Minibinder design against a PBP domain-containing protein from Acidobacteriota

Target sequence: MLATICVLGALISTSAAKDVALISNKNTSVPSMGLSDVVKVCKGQMGHWPDGKPVTIIMRQPGSAEMRVVEEKIYALSSQEVRELITSANHSRSDRPAIILGGSDEEVIRKVESMPGAVGLVDVYSITGAVSVVKIGGKLPLESGYPLHGN

Starting binder sequence: SKEAQMRSLRRQMRAVRVFFIQELRNIGAEARNDEDFTPEIGRRKTREVFGKYIPMFIDILTQMAALL

Backbone model:
Amino acid sequence: MLATICVLGALISTSAAKDVALISNKNTSVPSMGLSDVVKVCKGQMGHWPDGKPVTIIMRQPGSAEMRVVEEKIYALSSQEVRELITSANHSRSDRPAIILGGSDEEVIRKVESMPGAVGLVDVYSITGAVSVVKIGGKLPLESGYPLHGN
Amino acid sequence: SKEAQMRSLRRQMRAVRVFFIQELRNIGAEARNDEDFTPEIGRRKTREVFGKYIPMFIDILTQMAALL
Repeated sequence: MLATICVLGALISTSAAKDVALISNKNTSVPSMGLSDVVKVCKGQMGHWPDGKPVTIIMRQPGSAEMRVVEEKIYALSSQEVRELITSANHSRSDRPAIILGGSDEEVIRKVESMPGAVGLVDVYSITGAVSVVKIGGKLPLESGYPLHGN
Repeated sequence: SKEAQMRSLRRQMRAVRVFFIQELRNIGAEARNDEDFTPEIGRRKTREVFGKYIPMFIDILTQMAALL
């Protein structure tokens, strides 16, 4: 118990760390996801959840500070290449866009909350009780080994 | 500034609270959906969730108190 306190306190105290949370609509059963599944979602390569709801991900603008971790850890592409990928992914969709860009973390959260099947990427400190937080590889943000961790 | 630091700590508290509540709800869902789930498993998982998150709450509150 005491050792856990020290470790967790130290991790929280490192304010330079930037984790990006994957959030979901509270009424959608998002299955267990590894990083490779998140990559597929972010590339528009996952059309529907097992329950049949269409998969849409809401994220911030490529090239923004908020997207740095995502561009590095998910895409491994330049911001311009990410913008082109988004256009292509959305062109392939007939119903809802695969990827929607939000102008703020608050907008991302609102869209996720309102759209069945939607997930979103926001700064960990922007999350509220309006949405669920999806574990990636069994990890939540702020845990050691969380994949969407920036410095 | 003290104001910016307090705002950051409030956001951290909110995030940790969201994780804490969600983990407790997950234990409840397991209890309903897993026929092998025993009361002792439930007590153990609950202790683990509290053991992880109570120290984080205390740390954040200590930092807030230092700003007053």

All structures and outcomes here are computed predictions, and no binding has been measured.

1. Asn26→Ala, in the binder's first helix, scores far above the starting design and becomes the running best. Neither side chain makes a steady contact with the target, so contacts do not explain the gain. Alanine favors helices more than asparagine does and may steady this one.

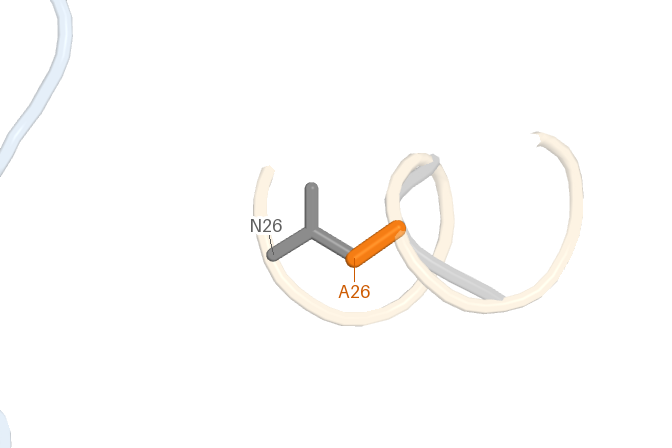
Asn26→Ala, with no target residue near enough to draw; close-ups show old side chains in gray, new ones in orange and target residues in blue. The close-ups each come from a single predicted structure, whose polar contacts are dashed; the description keeps to bonds found in a majority of the models.

2. Gln22→Tyr, also in the first helix, is expected to hurt badly. The glutamine lies against the target's strand residue Val133 and hydrogen-bonds to its backbone. With tyrosine the binder has no reliable placement, perhaps because a rigid ring cannot reproduce the fit of the slim amide.

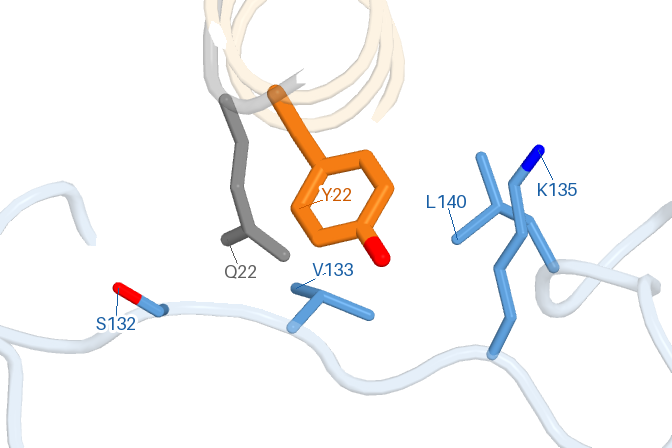
Gln22→Tyr beside target Ser132, Val133, Lys135 and Leu140.

3. Phe57→Met and Leu61→Ala together score above the running best and are carried forward. Both sit in the second helix, without steady target contact before or after. Less bulky side chains may alter the binder's own packing, but the share of each is unknown.

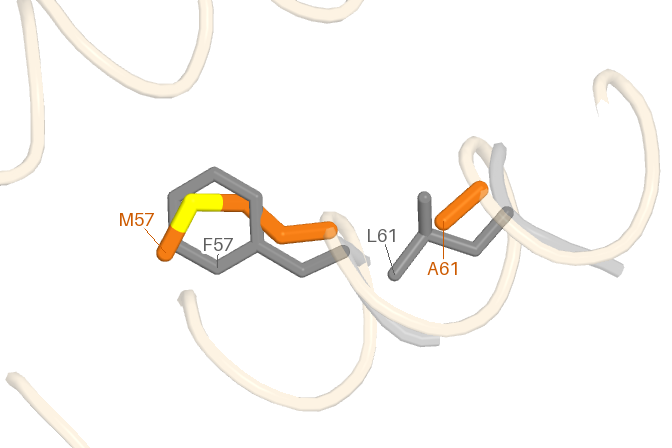
Phe57→Met and Leu61→Ala, with no target residue within drawing range.

4. Arg14→Leu, Val18→Ser and Tyr53→Glu fall far below the running best. In the first helix, Arg14 hydrogen-bonds to the backbone of target Tyr125 and Ile127, while Val18 rests on target Ile127 and Thr128. Tyr53, in the second helix, only grazes target Leu140 and Glu143. The variant's position is uncertain. Losing either a hydrogen-bond donor or nonpolar cover could matter, as could adding an acid near Glu143.

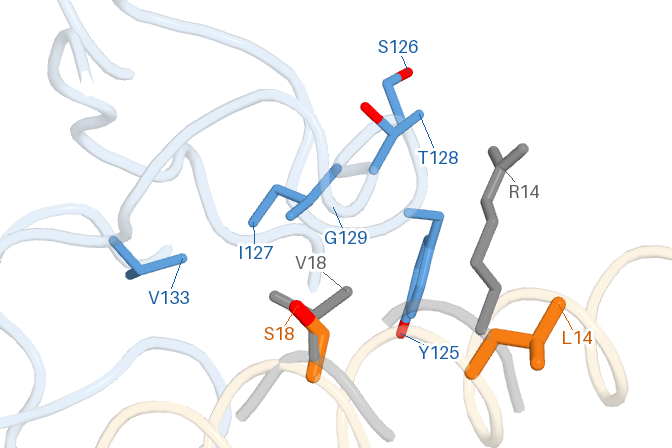
Val18→Ser and Arg14→Leu near target Tyr125, Ile127 and Thr128.

5. Ala15→Val with Glu23→Ile, both in the first helix, is expected to hurt a great deal. Ala15 fits against target Tyr125 and Ile127, whereas valine meets Val124 and Tyr125 as the binder shifts. Glu23 forms a salt bridge with target Lys135 and leans on Leu140; isoleucine loses the bridge and only brushes Leu140. Binder Arg11 also loses its hydrogen bonds, and new contacts elsewhere do not compensate. Crowding at 15 and the lost charge at 23 are both plausible causes.

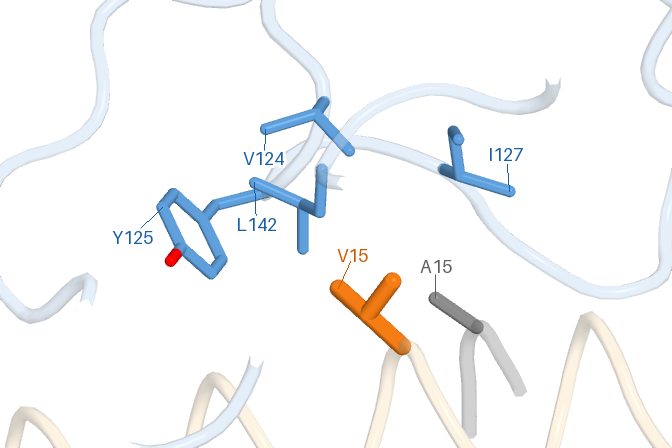
Ala15→Val among target Val124, Tyr125, Ile127 and Leu142.

6. Val16→Phe, Phe19→Tyr and Glu23→Asp, all in the first helix, score below the running best. Phe16 makes fuller contact with target Leu142 than valine does. Phe19 occupies a nonpolar patch of target Val124, Ile127, Val133, Leu140, Pro141 and Leu142; tyrosine hydrogen-bonds to the Pro141 backbone but gives up packing against Val124, Pro141 and Leu142. Asp23 scarcely reaches target Lys135, and the shifted binder brings its own Lys52 near that like charge. The gains appear too small to cover these losses.

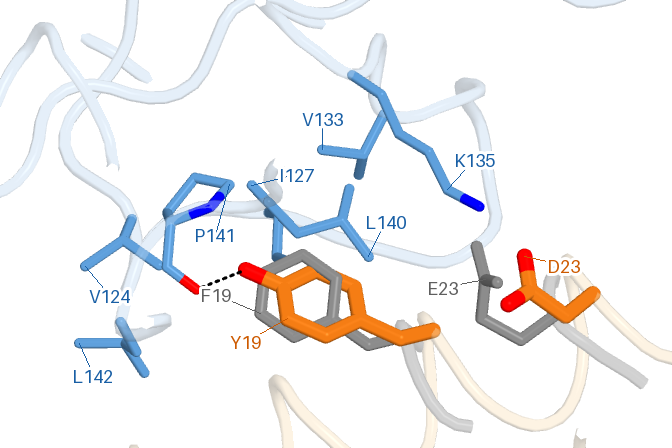
Phe19→Tyr and Glu23→Asp with target Ile127, Val133, Lys135, Leu140, Pro141 and Leu142.

7. Arg11→Ile, Gln12→Glu and Glu23→Arg are expected to hurt severely. Early in the first helix, Arg11 hydrogen-bonds to target Ser126 and the Tyr125 backbone, and both Arg11 and Gln12 lie against Tyr125. No dependable binding position emerges for the variant. Arginine at 23 would repel target Lys135 where glutamate attracts it, though that effect is not isolated.

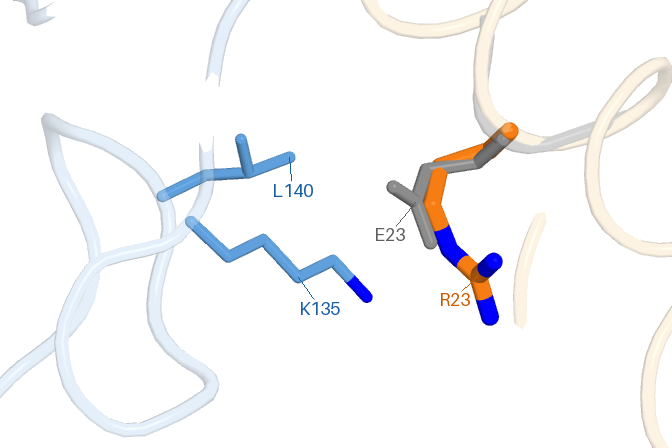
Glu23→Arg overlaid on the earlier complex, beside target Lys135 and Leu140.

8. With Arg11→Leu, Val16→Asn and Gln22→Val, the design scores far below the running best. The prediction does not settle on a placement. Leucine cannot supply Arg11's hydrogen bonds, nor valine Gln22's bond to the target Val133 backbone, and asparagine puts a polar group near target Leu142. Any of these may contribute.

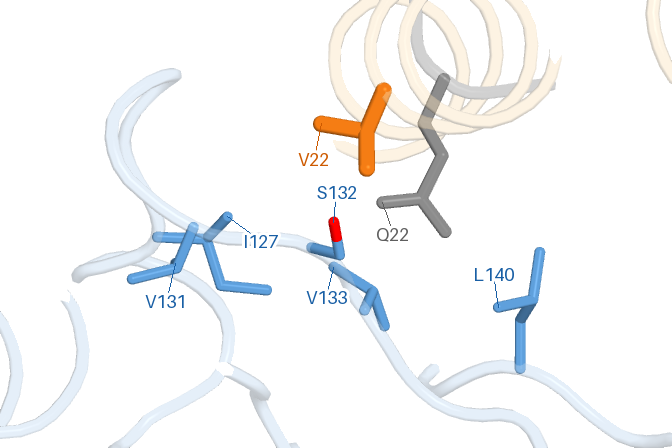
Gln22→Val near target Ile127, Ser132, Val133 and Leu140.

9. Gln63→Lys scores about level with the running best and is not kept. Late in the second helix, the glutamine only skims target Ile12, and lysine has no steady contact. A position this peripheral seems able to take a charge.

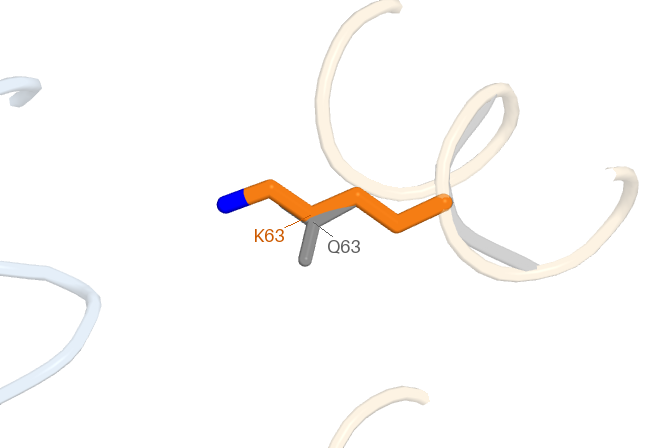
Gln63→Lys, with no target residue close enough to show.

10. Gln12→Glu, Glu23→Asp and Arg25→Met land far below the running best. Methionine removes a positive charge from the first helix near target Lys26, which should ease repulsion. However, the other mutations put a charge against target Tyr125 and shorten the partner of Lys135. The binder cannot be placed with confidence, so any benefit from methionine is hidden.

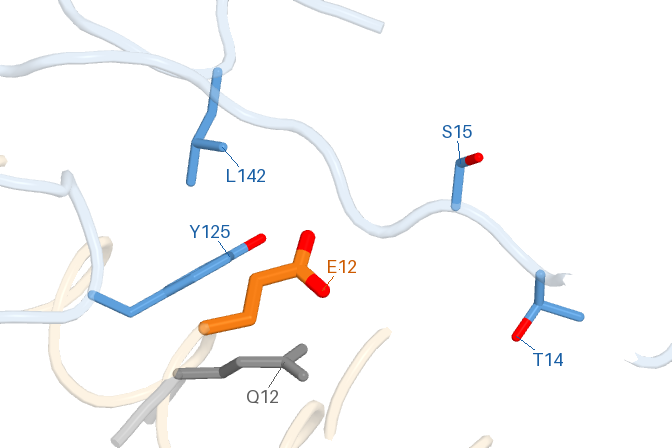
Gln12→Glu near target Thr14, Ser15, Tyr125 and Leu142.

11. Gln12→Asn on its own is expected to hurt greatly. The amide remains, one methylene shorter, yet the binder has no reliable placement. Glutamine's length may be needed to lie against target Tyr125, and asparagine is also less suited to a helix.

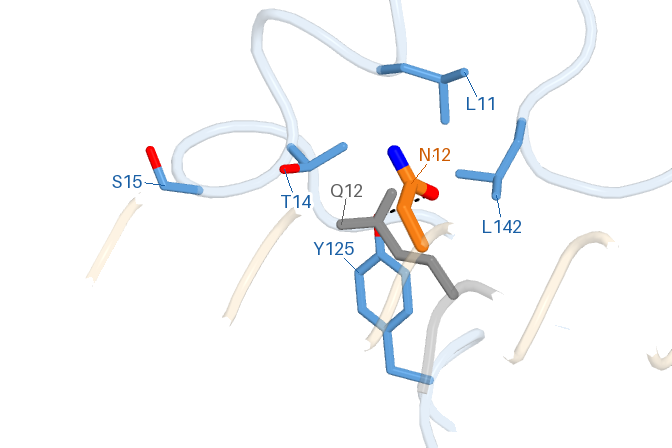
Gln12→Asn with target Leu11, Thr14, Ser15, Tyr125 and Leu142.

12. Glu23→Asp, this time alone, scores far below the running best. Aspartate keeps the salt bridge to target Lys135 but loses the packing against Leu140. Further along the helix, Arg11 loses its hydrogen bonds and Arg14 leaves target Thr128, while binder Met56 picks up target Ile12. Charge alone seems insufficient here: glutamate's extra length lets it serve both Lys135 and Leu140.

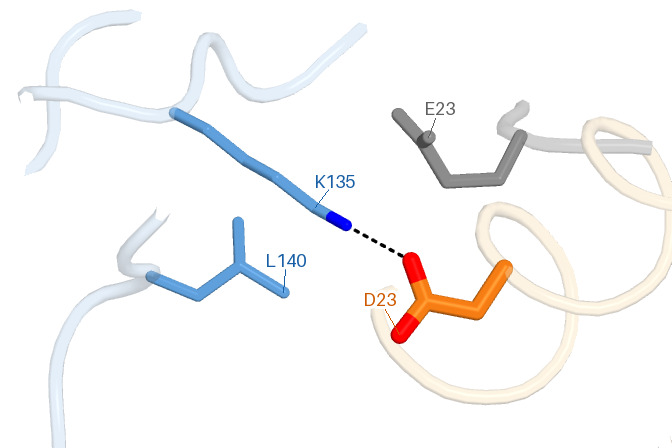
Glu23→Asp beside target Lys135 and Leu140.

13. Ala15→Glu plus Gln22→Arg is expected to do serious harm. Both put larger, charged side chains at close contacts, position 15 against target Tyr125 and Ile127, and position 22 against Val133. The variant's placement is uncertain. Burying an acid where a methyl group fits is probably costly, but the arginine could also be responsible.

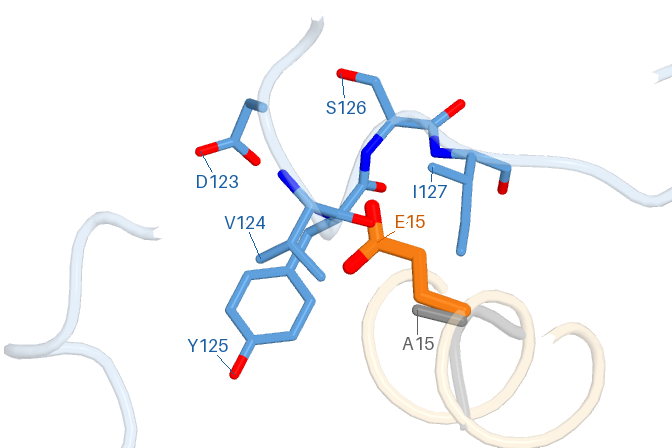
Ala15→Glu overlaid on the earlier complex, with target Asp123, Val124, Tyr125, Ser126 and Ile127.

14. Arg11→Ala and Glu23→Ser leave the design far below the running best. Ala11 still touches target Tyr125 but makes no hydrogen bonds, and Ser23 loses the Lys135 salt bridge and most contact with Leu140. Binder Arg14 also loses its bond to the target Ile127 backbone, and Ala15 comes off Tyr125. Given trial 12, the change at 23 could be enough to explain the drop.

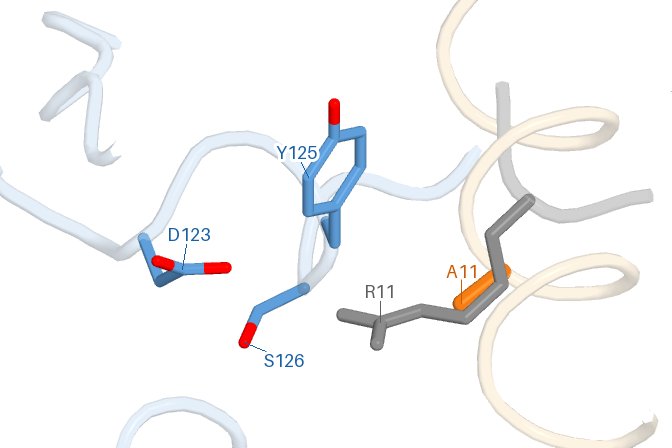
Arg11→Ala near target Asp123, Tyr125 and Ser126.

15. Arg11→Trp with Arg14→Lys is expected to hurt considerably. Tryptophan stays against target Tyr125 but lacks Arg11's hydrogen bonds. Lys14 keeps the positive charge yet only grazes target Tyr125, Ser126 and Ile127, with no bonds to their backbone. Arginine's longer, forked head may suit that backbone better, although the two mutations are not separated.

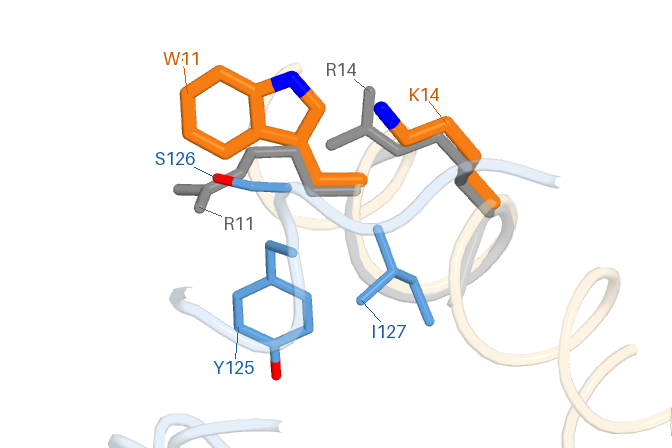
Arg14→Lys and Arg11→Trp alongside target Tyr125, Ser126 and Ile127.

16. Arg11→Asp, Phe19→Leu and Gln63→Lys score above the running best, and all are carried forward. Asp11 makes only faint contact with target Tyr125, so Arg11's hydrogen bonds are dispensable in this combination. Leu19 still covers target Ile127, Val133, Leu140 and Leu142 but no longer Val124 or Pro141. Lys63 has no steady contact, and Arg14 stops resting on target Thr128. These losses do not explain the gain. Since Gln63→Lys alone makes little difference, the benefit more likely comes from position 11, position 19 or both.

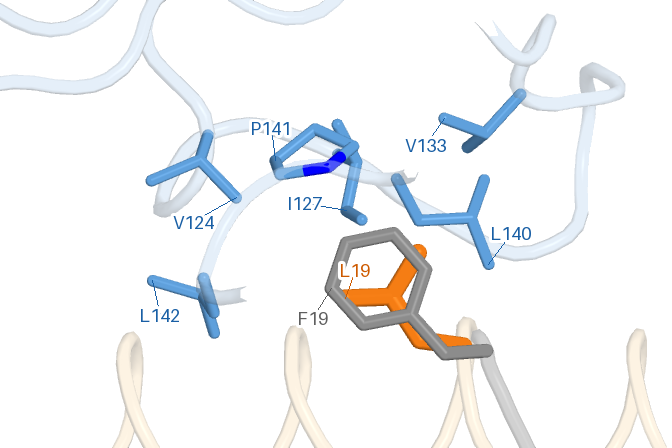
Phe19→Leu amid target Val124, Ile127, Val133, Leu140, Pro141 and Leu142.

17. Gln22→Lys and Asp59→Glu score far below the new running best. Lysine keeps the packing and backbone hydrogen bond at target Val133 and adds contact with Leu140, while binder Arg25 is no longer close to target Lys26. Position 59, in the second helix, has no steady contact either way. The contacts do not account for the drop, though partly burying lysine's charge might.

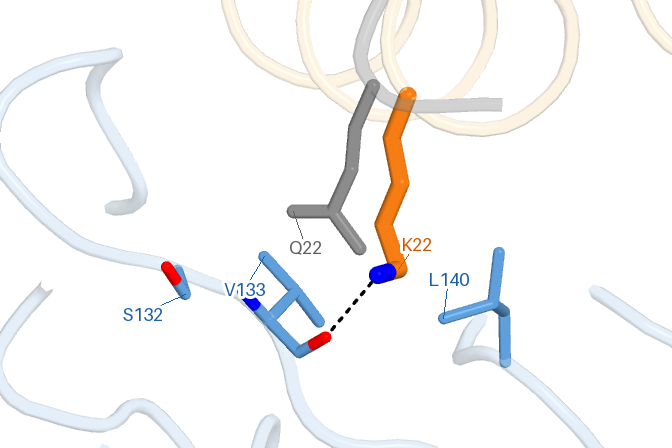
Gln22→Lys beside target Ser132, Val133 and Leu140.

The best design overall comes from trial 16 and carries Arg11→Asp, Phe19→Leu, Asn26→Ala, Phe57→Met, Leu61→Ala and Gln63→Lys. It scores far above the start, and its interface is predicted with confidence.

Final binder sequence: SKEAQMRSLRDQMRAVRVLFIQELRAIGAEARNDEDFTPEIGRRKTREVFGKYIPMMIDIATKMAALL

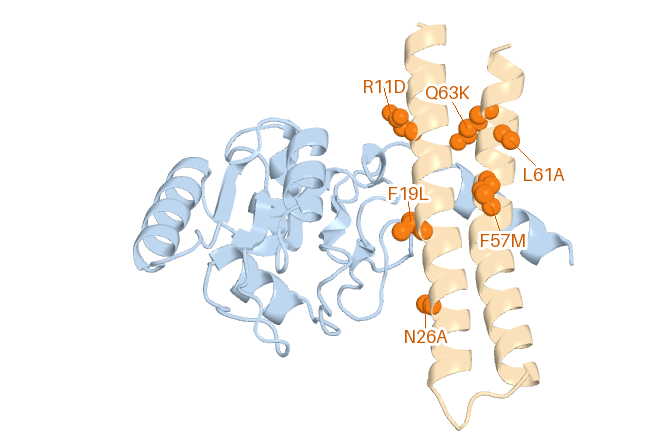
The final complex, with the target pale blue, the binder pale orange and side chains that differ from the start as orange spheres.

Against this target, the predictions favor a helix that covers the nonpolar patch of Ile127, Val133, Leu140 and Leu142 and hydrogen-bonds to the exposed backbone beside it. The best-supported binder residues, each tested alone, are Gln12 against target Tyr125, Gln22 at the Val133 backbone, and Glu23 reaching both Lys135 and Leu140. Combined mutations suggest keeping Arg14 for the backbone of target Tyr125 and Ile127, a small Ala15, and nonpolar side chains at 18 and 19, where Val18 and Leu19 serve. From the second helix, Lys52 pairs with target Glu143 and Met56 covers Leu142, though neither is varied.

The predictions disfavor shortening binder residues 12 and 23 or placing an aromatic ring at 22. Less certainly, they argue against bulk at 15, a positive charge at 22, and any loss of the acid at 23. Positions 11 and 63 allow some change, and positions without steady target contact deserve attention too, since Ala26 and the pairing of Met57 with Ala61 are both expected to help.